Student: An exposed phenylalanine on a helix marks this site on a possible phage-associated Lhr family helicase from Pseudomonadota. The binder is a nanobody, numbered sequentially rather than by an antibody scheme.

Target: MLSYHFTKTQDNDSGIIYISTEFQIVNVTYMAIFSDDKDTLLFLEQDPTIAEIIQHKKTHSIKFAVKEYIETGNEDLYASPLNHQFGKTEIKALKSHLEKLVYEHYLLFKPDCYVFVADRPSLARMYSKMCCNPSSFMSDFETVSNLGDQQDCFIIKTPTYTGGNNEKNDRR

Starting binder: QLQLVESGGGLVQAGGSMRLSCAASGSISNYLMGWHRQAPGKQRELVAAIRNGKTYYDDSVKGRFTISRDNTKNTVYLQMNSLKVEDTAVYYCARIDFGFGIFDYWGQGTQVTVSS

Here is the predicted structure of the unmutated complex.
């Protein structure tokens, strides 16, 4: 049984499919959103290291934001909620939610990789900390952290991901 | 709500140059800013994008167009050189959210017409 309810939305103008779900941390509701729109990822592919990983791969982007900010069109969509600070407990809870969301989305959609980009340096530092100690159920996933000139791009290779020399261990 | 206002469009002779401006009502620092264009009967396409000094250009404009920004004025520019008739389109400024177009902010567009 999946822990999260995923909602599918298609943008009529672009045809892009968005998969979203909600979760709570300390009475603040967040949305996580997955997208298969590769066009804006072309910017990221200008970095050769990123391109080597995601070029010709089925890639989904993932982001999360405070639900209220999405609904009201807040200019700073990824701002921390008012009256909340993200300390160690909140980071641990967020990590748990994001890992489970990625795992359950993978069970449904099986992309080769996931990409997430931090909109500010503090968020990049938070993502970097989260990627250091993956939960055991994520053991078949590989995270590549702090990519790009600003060290703000993070990629999760899923069990479906295949690459040249990375498959030498499949033999014997 | 963030507002983006394009200016600088108009009629230009093929081979000529034009500079588009996009004034933002709020901060654009650390965001991916881009120019899209839409010709009549065609889909909207990303032409150029910039974030933190790093740039992207569509192959059709590479070497002819230059995107830049002035964070002190919250303004993004598109310098268009060696213009061709096929560059004729409405040009839109956008704040682009990587892979999440439902969170993009768009300007009203400015018409660029290149005559032969």

Tutor: Every structure and binding effect here is computed, not measured. Each mutant is compared with the baseline, the best design so far.

Student: The binder's Y56, in CDR2, rests on target L42, F43 and Q46, and its F98, in CDR3, on target F43, L44 and V117. Would switching to Y56D with F98R improve binding?

Tutor: No, it is a large predicted setback. No reliable pose emerges. Putting charges against this mostly hydrophobic patch is probably costly.

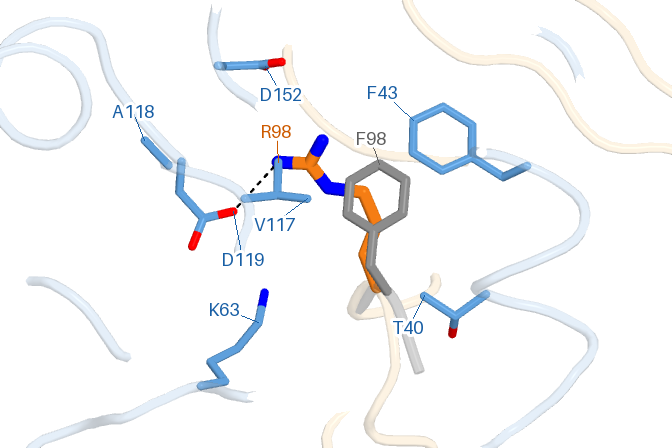
F98R, with the old side chain gray, the new one orange, and target F43, V117 and D119 blue. These views use one predicted model apiece and draw its polar contacts as dashes; only those that persist from model to model count as bonds in the text.

Student: Should I expect F98M with Y105N to change binding? The binder's Y105 hydrogen-bonds to the target backbone at G73 and N74.

Tutor: Expect a change for the better, making this the baseline. M98 keeps the phenylalanine's partners, adds target T40 and forms a backbone hydrogen bond to target K63. N105 has no lasting contact, so the flexible methionine's fit is the likelier cause, though it isn't isolated.

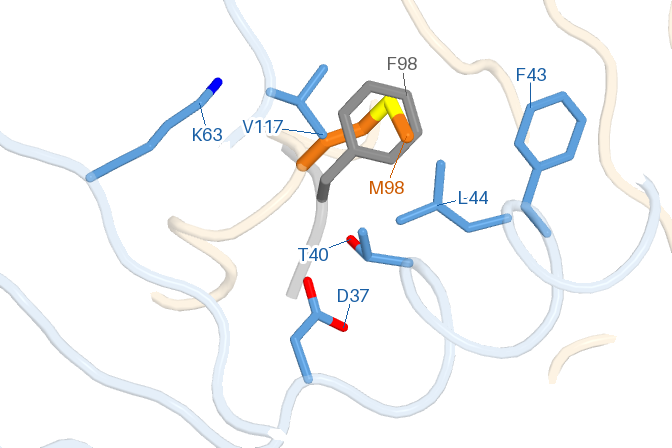
F98M among target T40, F43, L44, K63 and V117.

Student: How do T55S, M98Y and F100W alter the interaction? Besides that methionine, they replace T55, which grazes target F43 and Q46, and F100, which lies against target I33, K63, A65, I70 and Y78.

Tutor: The predicted interaction is diminished. S55 remains marginal and W100 packs broadly, but Y98 loses target F43, L44 and the K63 bond. The bulkier rings may fit poorly together.

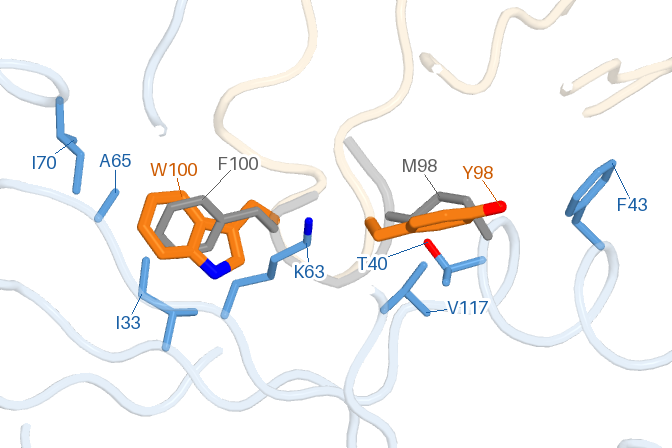
F100W and M98Y with target I33, F43, K63 and V117.

Student: The binder's R51 touches target F43 and forms a salt bridge with D152, while binder N52 meets target Q150. What would you expect from R51H with N52S?

Tutor: Probably weaker binding, by the prediction. H51 keeps F43 but loses the bridge, and S52 only brushes Q150. Histidine, shorter and mostly neutral, is plausibly a poor partner for the aspartate.

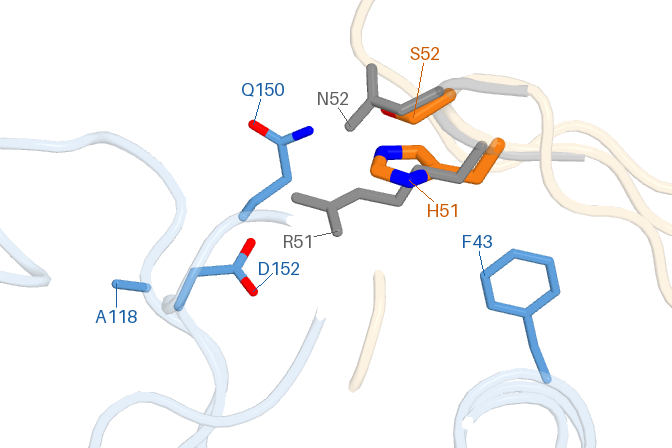
R51H and N52S near target F43, Q150 and D152.

Student: Does binding survive N52Y, D97E and F100G? Binder N52 and F100 sit as described, and D97 pairs with target K63 and hydrogen-bonds to Y78.

Tutor: Yes, and it is predicted to improve, so all three carry forward. Y52 keeps target Q150, E97 trades those bonds for packing against target L77, and G100 hardly touches anything. The contacts don't readily explain the gain, though glycine may let the loop settle.

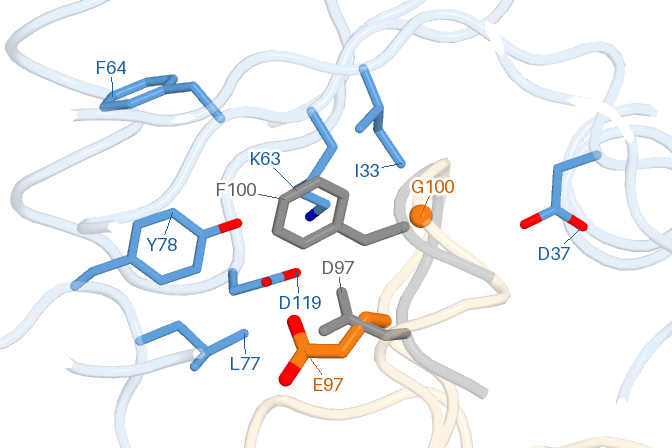
D97E and F100G with target I33, K63, L77 and Y78.

Student: The binder's G99 backbone bonds to target S35, T40 and S61. Its I102 touches target Y18 and I33, and its F103 target I33, K63, I70 and L77. Does a mutant with G99N, I102L and F103E outperform the baseline?

Tutor: No, it is predicted to underperform. N99 shifts to target K63, L102 to K63 and I70, and E103 finds no stable partner. A carboxylate probably cannot replace a ring on that greasy surface.

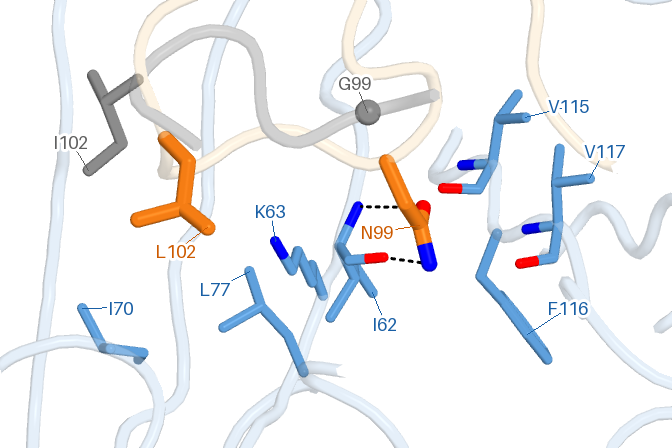
G99N and I102L near target K63, I70 and L77.

Student: Would adopting N30G with K54G improve things? Binder N30 grazes target D119, while K54 lies on target F43 and Q46 and pairs with D149.

Tutor: No, it's a lateral change in predicted binding, and the baseline stays. G30 loses touch and G54 only skims F43. New bonds from the CDR3 backbone to target D37 may offset the lost salt bridge.

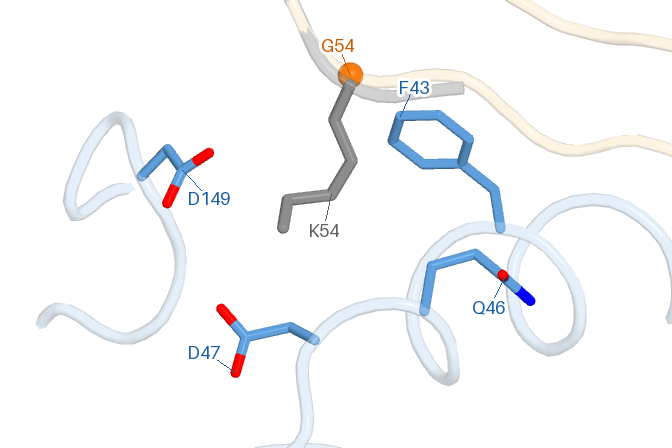
K54G beside target F43, Q46 and D149.

Student: Should G26K, Y31E and R51P leave binding intact? Binder G26 and Y31 just reach target E75, and R51 holds target F43 and D152.

Tutor: Predicted binding changes greatly for the worse, with no dependable pose to inspect. Proline removes the bridging charge and may distort CDR2, while E31 could repel the target's acids.

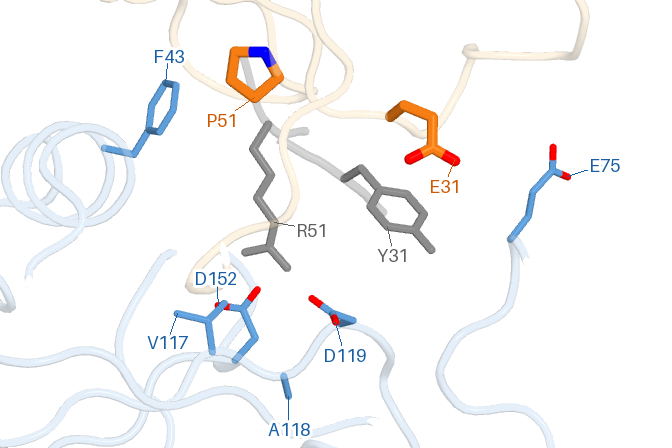
R51P and Y31E with target F43, E75 and D152.

Student: How does K54R with E97D alter the interaction? Binder K54 still meets target F43, Q46 and D149, and E97 leans on target L77.

Tutor: The modelled interaction is enhanced, and this becomes the baseline. R54 keeps lysine's partners, adds target D47 and bonds to the Q46 backbone. D97 regains target K63 and Y78, and binder G99 and G100 bond to target D37. Arginine's broader hydrogen bonding, aspartate's shorter reach or both could be responsible.

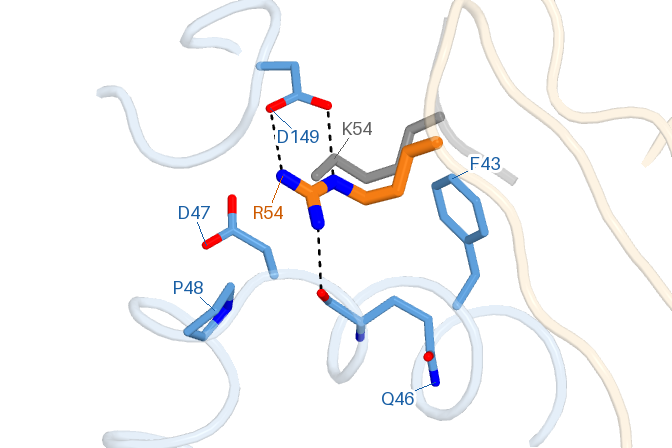
K54R beside target F43, Q46, D47 and D149.

Student: What would T55P with G101R do? Binder T55 is still peripheral, and the G101 backbone bonds to target D37.

Tutor: Probably weaken binding, according to the computation. R101 forms salt bridges with target D37 and D39, yet binder G100 loses its D37 bond. Either proline strains CDR2 or arginine disturbs the glycine turn, perhaps both; the contacts don't settle it.

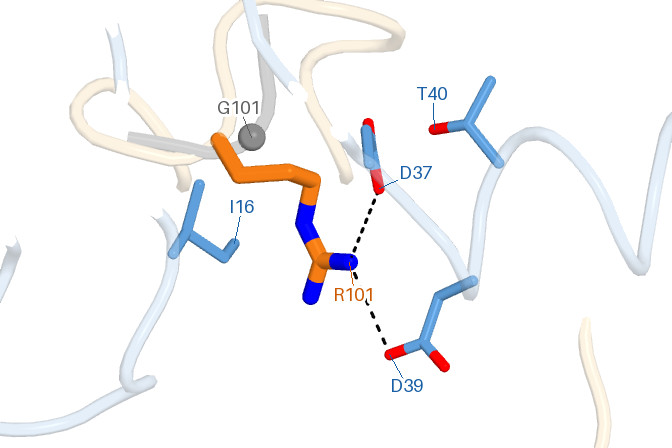
G101R near target I16, D37 and D39.

Student: Does binding survive R54K, M98L and F103L intact? Binder R54 has the contacts just described, M98 covers target T40, F43, L44 and V117, and F103 covers target I33, I70 and L77.

Tutor: No, it is predicted to weaken sharply. K54 pairs with target D47 and D149 but loses Q46, L98 loses F43 and L44, and L103 keeps its neighbors. The binder's glycines also release target D37, so several small misfits may add up.

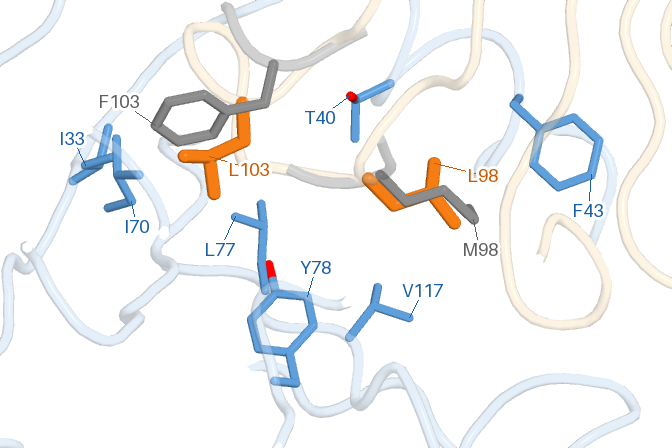
M98L and F103L with target I33, F43, I70 and V117.

Student: Does Y52R with F103A outperform the baseline? Binder Y52 rests on target Q150, and F103 on that same hydrophobic patch.

Tutor: No, it underperforms in the prediction. R52 keeps Q150, but A103 reaches only target L77, and the glycines again lose target D37. Alanine is probably too small to cover the patch.

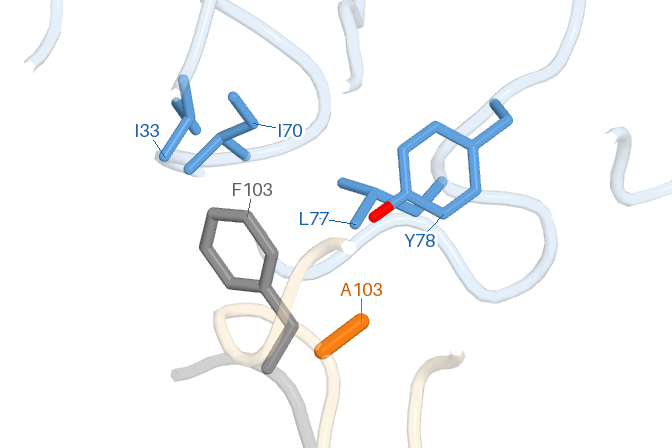
F103A facing target I33, I70 and L77.

Student: Would Y52I with G101E improve on the baseline, where those positions contact target Q150 and D37 respectively?

Tutor: No, predicted binding is about level, so neither is kept. I52 scarcely reaches Q150. E101 retains the backbone bond to D37 and adds target S35 and I16, which may balance the repulsion between neighboring acids.

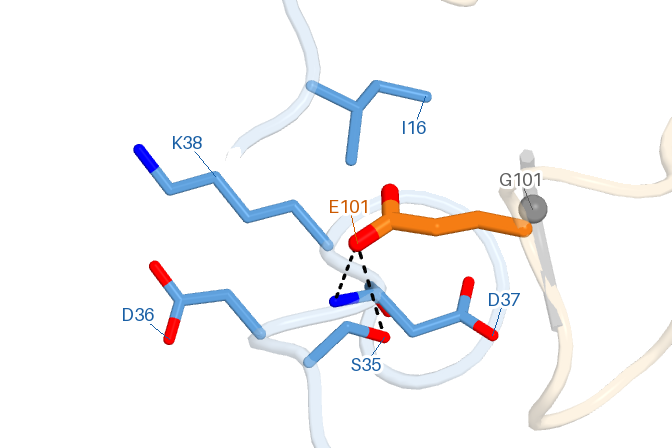
G101E near target I16, S35 and D37.

Student: Should I expect M98L with I102L to change binding? Binder M98 sits against target F43 and its neighbors, and I102 now touches target D11, I16 and Y18.

Tutor: Expect a change for the worse. L98 and binder Y56 both lack contact with F43, and L102 moves to target I33 and I70. Branched leucine may lack methionine's reach, though either substitution could be at fault.

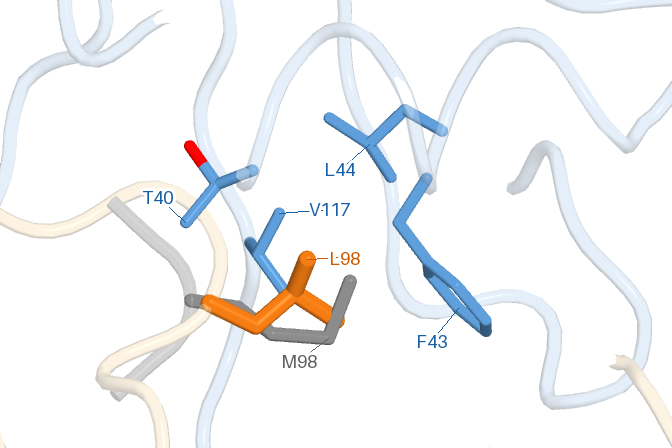
M98L among target T40, F43, L44 and V117.

Student: How does R54G with I102L alter the interaction? Binder R54 spans target F43, Q46, D47 and D149, and I102 sits as before.

Tutor: The computed interaction is diminished. G54 merely brushes F43, and L102 keeps target D11 and Y18 but loses I16. Glycine was tolerated in place of lysine, so the cost may come from losing arginine's extra contacts, or from the leucine.

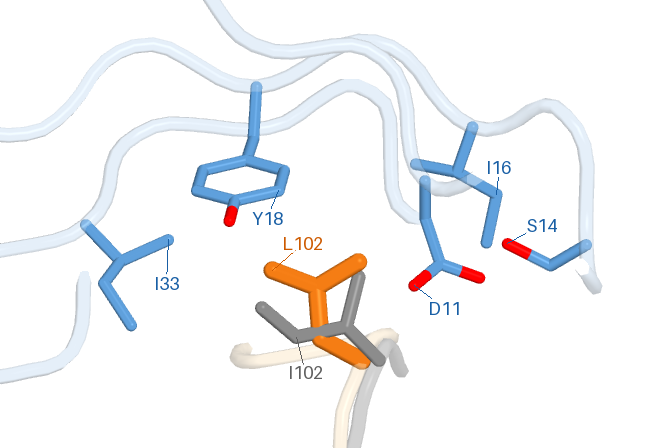
I102L near target D11, I16 and Y18.

Student: Which design comes out best overall?

Tutor: The one carrying N52Y, K54R, F98M, F100G and Y105N, predicted to bind far better than the start: QLQLVESGGGLVQAGGSMRLSCAASGSISNYLMGWHRQAPGKQRELVAAIRYGRTYYDDSVKGRFTISRDNTKNTVYLQMNSLKVEDTAVYYCARIDMGGGIFDNWGQGTQVTVSS

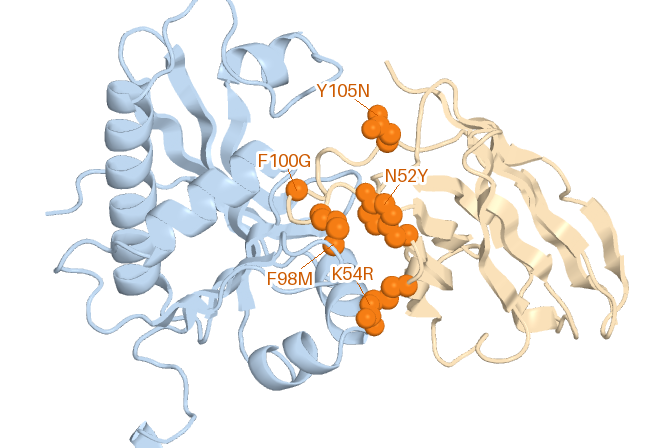
The final complex, with the target pale blue, the binder pale orange and side chains that differ from the start as orange spheres.

Student: What does this target want from a binder?

Tutor: The predictions favor surrounding target F43 with uncharged packing from binder Y56 and a flexible M98, flanked by arginines at 51 and 54 that reach target D152 and D149. In CDR3 they favor D97 against target K63 and Y78, glycines at 99 to 101 offering backbone bonds to target D37, isoleucine at 102 on target I16 and Y18, and an aromatic F103 over target I33, I70 and L77.

They disfavor mutants with charges at binder positions 56, 98 or 103, prolines in CDR2, leucine at 98 or 102, or a smaller side chain at 103. Because the substitutions come in groups, each individual preference remains an inference.